The starting design was an 87-residue helical minibinder set against a FAS1 domain-containing protein from Sphingomonadales. Its fifth helix lay across the target's surface, supported by the fourth helix and the loop before it.

Target sequence: MTKIRNRFALSLALSGLVLLPACGETSGETATDGATHSNGSQTMAATLGAASDLSTINQAFVSSDLMGVFDGVGSYTLLAPRDEAFEALGDAGEQLMTEEQRPLLVGLLRDHMLPGYLRPEDILSAIESQGGEVTVTTMGGSDVVFSSEGDTLTVTRDDGTSATFIGNAEAATNGVIIPIDGVLAPQ

Starting design: MRYERLFEAFLDGFRGEYDREELRELYEEYRRDLEENLEEALEEARRFIAENRERMRRRYPILLGDPERFLRAVAAYLDFYLATAEQ

Along helix 5, binder residues R72, A75 and A76 followed the target's V73–Y76 segment, F80 rested in a largely hydrophobic patch, and R69 formed a salt bridge with target D122. From helix 4, binder I62 packed against target L118, D122, I123 and A126. All structures and effects on binding described here were computed, not measured.

## Candidate 1: R57K

R57K: no predicted change in binding. In helix 3, arginine and lysine alike only grazed target Q130, so exchanging one long cation for another probably mattered little. The starting design remained the current lead.

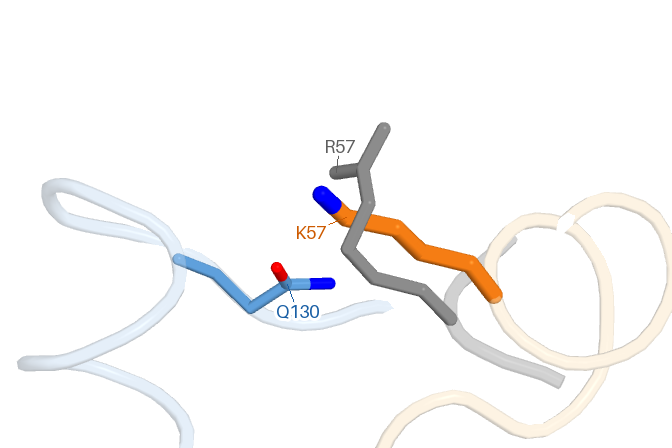
R57K beside target Q130, with the old side chain in gray, the new one in orange and target residues in blue. These views use one predicted model apiece and draw its polar contacts as dashes; the text counts only contacts that most of the models share.

## Candidate 2: F80Y

The binder was modified through F80Y, and its predicted affinity fell sharply. The phenylalanine had packed against target V69, R110, M113 and M139. Tyrosine gained a hydrogen bond to R110 but lost the packing with V69 and M113, suggesting that accommodating its hydroxyl drew the ring away from nonpolar partners.

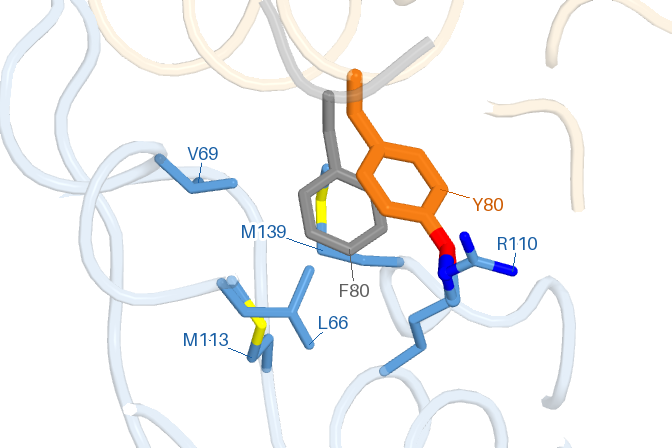
F80Y among target L66, V69, R110, M113 and M139.

## Candidate 3: Y60E

The prediction was that Y60E left binding essentially unchanged. This loop tyrosine had rested on target T137, which glutamate hardly reached, while binder I62 exchanged target D122 for V136. The ring was apparently dispensable in this setting, though the substitution was not kept.

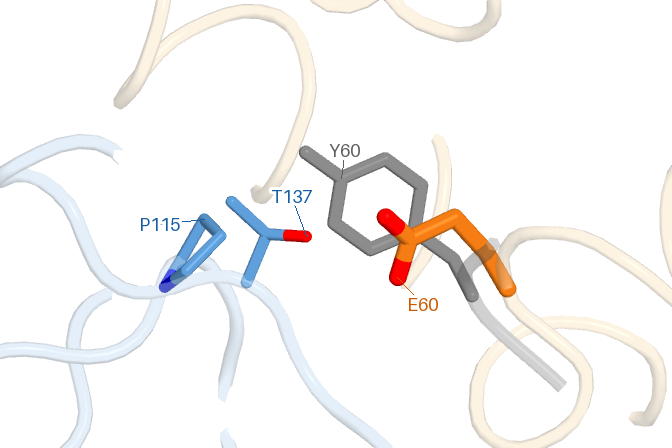
Y60E near target P115 and T137.

## Candidate 4: R72S

R72S probably impaired binding, according to the model. The helix 5 arginine had lain along target G74 and S75 and hydrogen-bonded to the backbone at V73 and S75. Serine offered only a hydrogen bond to S75 and was likely too short to cover this loop.

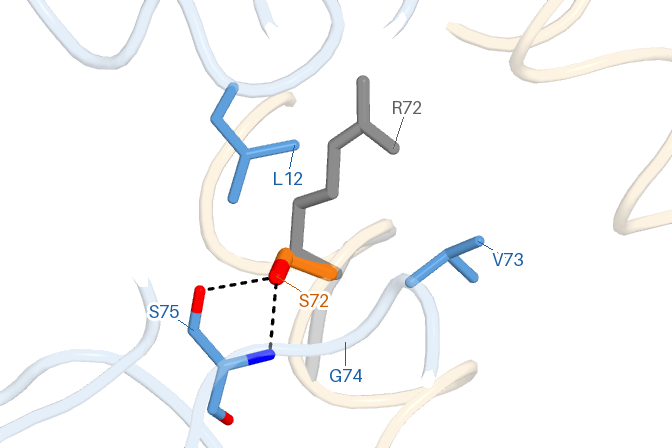
R72S near target V73, G74 and S75, with the old binder laid onto the new pose.

## Candidate 5: A75T

A75T: a much worse predicted binder. Alanine had packed against target V73, whereas threonine merely brushed V73 and G74. Binder E35 and R72 also lost their contacts with V73. A branched side chain plausibly needed more room than this close approach of helix and loop allowed.

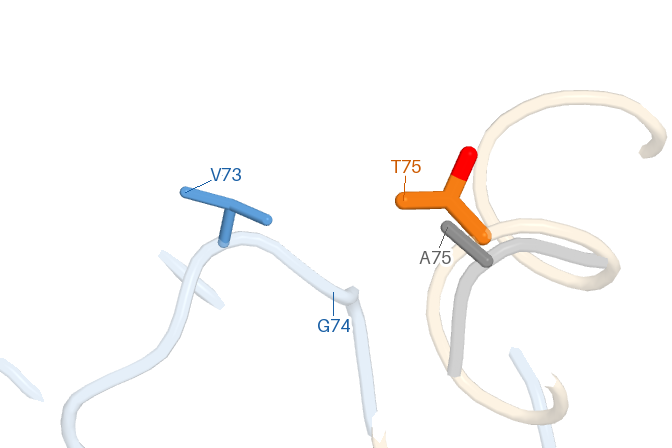
A75T beside target V73 and G74.

## Candidate 6: E29D

With E29D, the computed affinity held steady. Neither acid at this helix 2 position made a lasting contact with the target. Binder D79 gained a hydrogen bond to target Y76 without evident benefit, and the current lead stood.

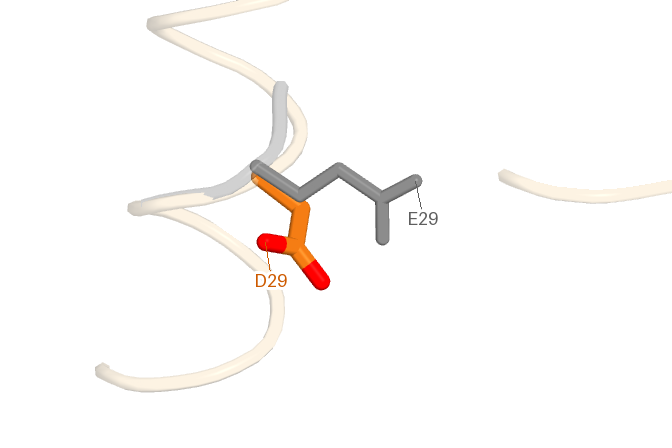
E29D, with no target residue close enough to be drawn.

## Candidate 7: A76V

The model indicated that A76V greatly weakened binding. Alanine had nestled against target G74 and Y76, with a backbone hydrogen bond to the latter. The valine variant could not be placed reliably, so crowding by its two extra methyl groups was only a likely explanation.

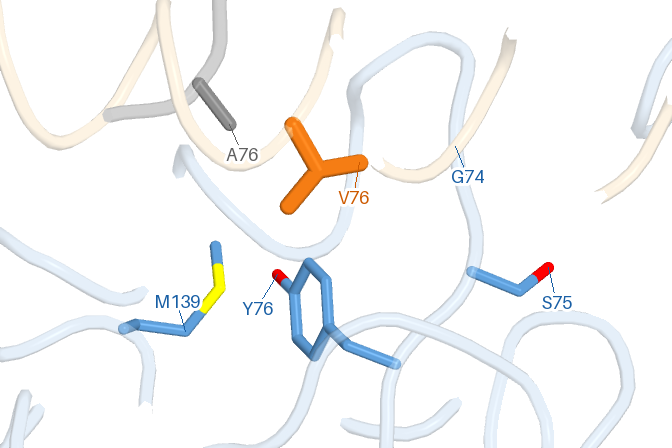
A76V with target G74, S75, Y76 and M139.

## Candidate 8: D79S

D79S was predicted to improve binding. The helix 5 aspartate had skimmed target G72, V73, G74 and Y76, and serine touched V69 and Y76 just as lightly. Elsewhere, binder Y60 gained packing against target P115. A carboxylate is costly to strip of water, so removing the charge beside this uncharged surface may have helped. This candidate became the current lead.

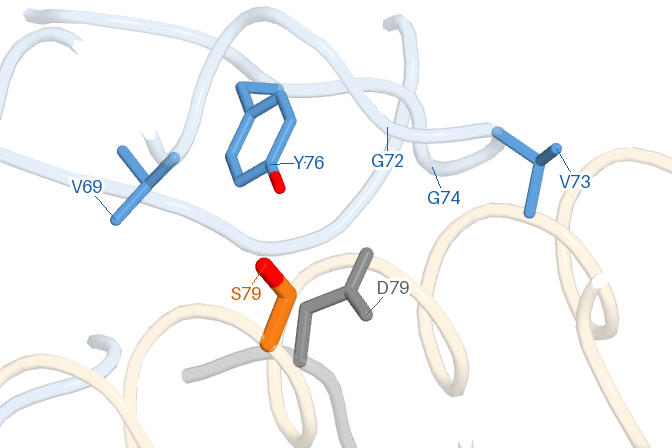
D79S near target V69, G72, V73, G74 and Y76.

## Candidate 9: A75N

A75N: a far worse binder in the model. Alanine had fitted against target V73, but asparagine yielded no trustworthy arrangement of the complex. Taken with the threonine result, this suggested little tolerance here for larger, more polar side chains.

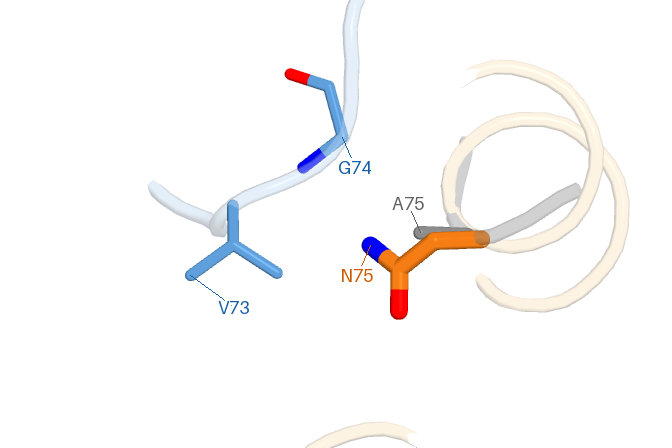
A75N beside target V73 and G74.

## Candidate 10: R59G

When R59G was introduced, predicted affinity rose. The helix 3 arginine had packed against and hydrogen-bonded to target T137, a strand residue. Glycine bonded to it backbone to backbone instead. Shedding a long side chain may have eased that approach, although arginine had permitted the same bond in candidates 4 and 5. R59G joined D79S in the current lead.

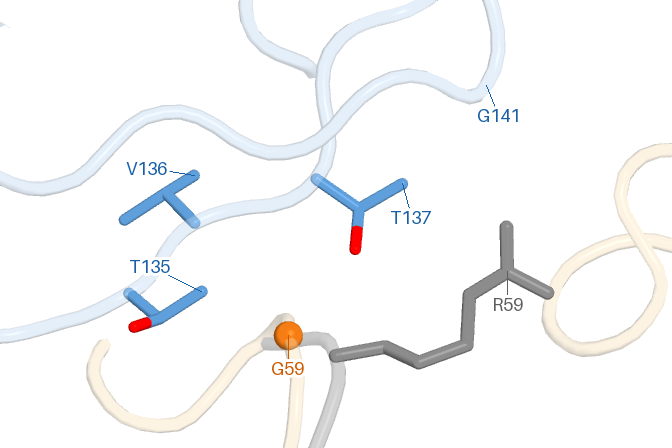
R59G near target T135, V136, T137 and G141.

## Candidate 11: Y60V

The calculation suggested that Y60V severely weakened binding. Tyrosine had packed against target P115 and T137, while valine held no consistent contact, and the backbone bond from binder G59 to T137 disappeared. Since glutamate had been tolerated earlier, losing the ring was probably not the whole cause. Valine's β-branch may have distorted the loop, or the ring may have mattered more beside glycine.

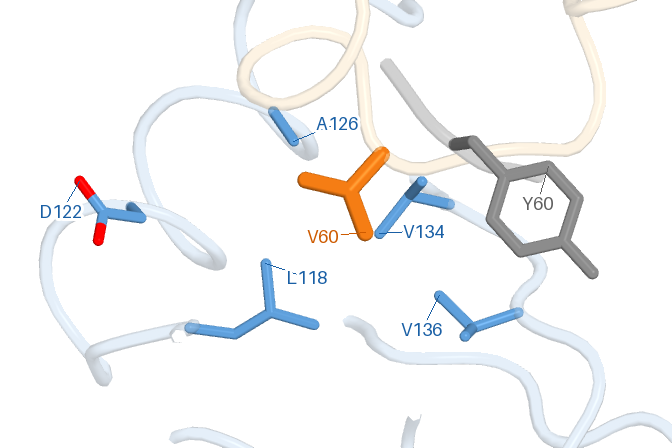
Y60V with target L118, D122, A126, V134 and V136, the old binder being laid onto the new pose.

## Candidate 12: S79N

S79N probably improved binding, as modelled. Where serine had made only glancing contacts, asparagine hydrogen-bonded to target Y76 and the backbone of V69. Its amide resembles the original aspartate in size but is neutral and can donate hydrogen bonds, which likely suited this site. The current lead now carried N79 alongside G59.

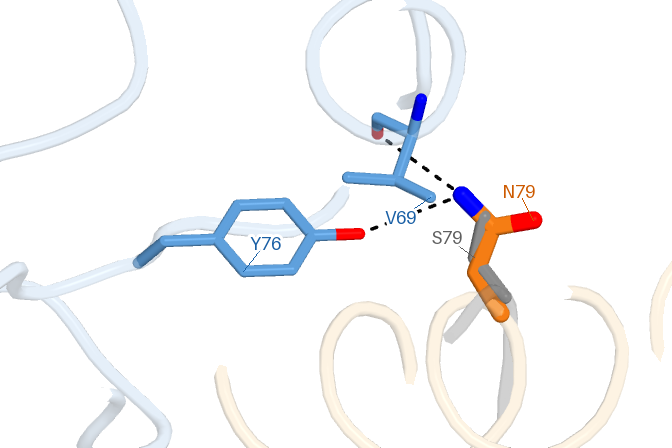
S79N beside target V69 and Y76.

## Candidate 13: G59N

G59N: no appreciable change in expected binding. Asparagine retained the backbone bond with target T137 and added another hydrogen bond to it. Binder A76 and Y77 lost hydrogen bonds to target Y76 and M139, respectively, perhaps offsetting that gain. Glycine thus seemed inessential, but stayed in the current lead.

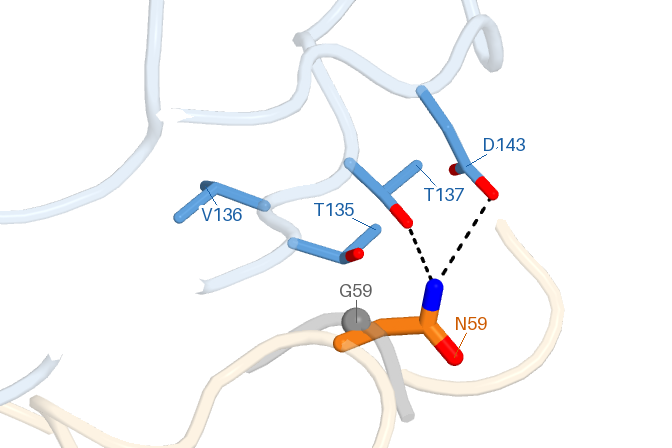
G59N near target T135, V136, T137 and D143.

## Candidate 14: L63F

The binder was altered through L63F, and its computed affinity dropped steeply. Both side chains at this helix 4 position only grazed target P115 and L118, so the direct contacts did not explain the drop. Binder G59 lost its bond to target T137 and binder Y60 its packing on P115, hinting that the bulkier ring displaced the neighboring loop.

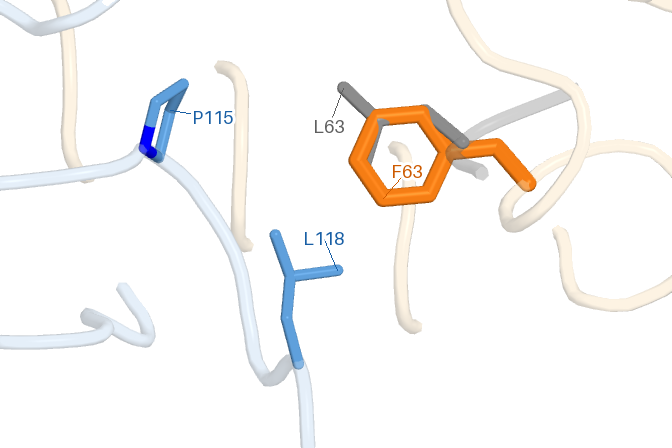
L63F near target P115 and L118.

## Candidate 15: Y77M

The prediction for Y77M was that binding stayed about the same. In helix 5, methionine preserved the packing against target P115 but lost tyrosine's packing and hydrogen bond with M139. Nonpolar cover for P115 appeared sufficient, though the substitution was not carried forward.

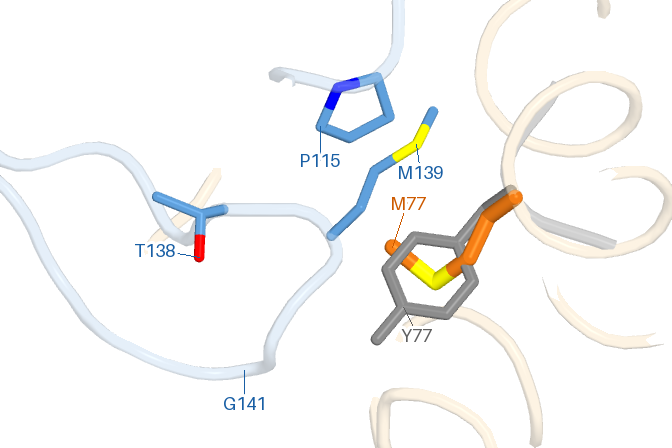
Y77M near target P115, T138, M139 and G141.

## What the target wants from a binder

The best design in the series was candidate 12, R59G/D79N relative to the start. It was predicted to bind far better than the starting design, with a confidently modelled interface.

Final design: MRYERLFEAFLDGFRGEYDREELRELYEEYRRDLEENLEEALEEARRFIAENRERMRRGYPILLGDPERFLRAVAAYLNFYLATAEQ

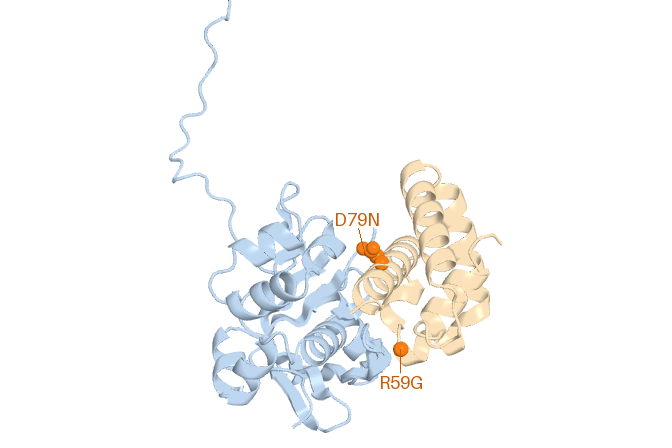
The final complex, with the target in pale blue, the binder in pale orange and R59G/D79N as orange spheres.

The predictions favored a helix 5 held close to the target's V73–Y76 segment, with small alanines at binder positions 75 and 76 and a long arginine at 72. They also favored a neutral hydrogen-bonding amide at 79 and phenylalanine at 80, against target V69, M113 and M139. At the second patch, glycine or asparagine at binder position 59 suited backbone pairing with target T137. Binder I62 and R69 supplied packing and a salt bridge nearby, though neither was varied.

Binder positions 29, 57 and 77 tolerated the substitutions tried. The predictions argued against added bulk at 63, 75 or 76, valine at 60, serine at 72, aspartate at 79 and a hydroxyl on the ring at 80.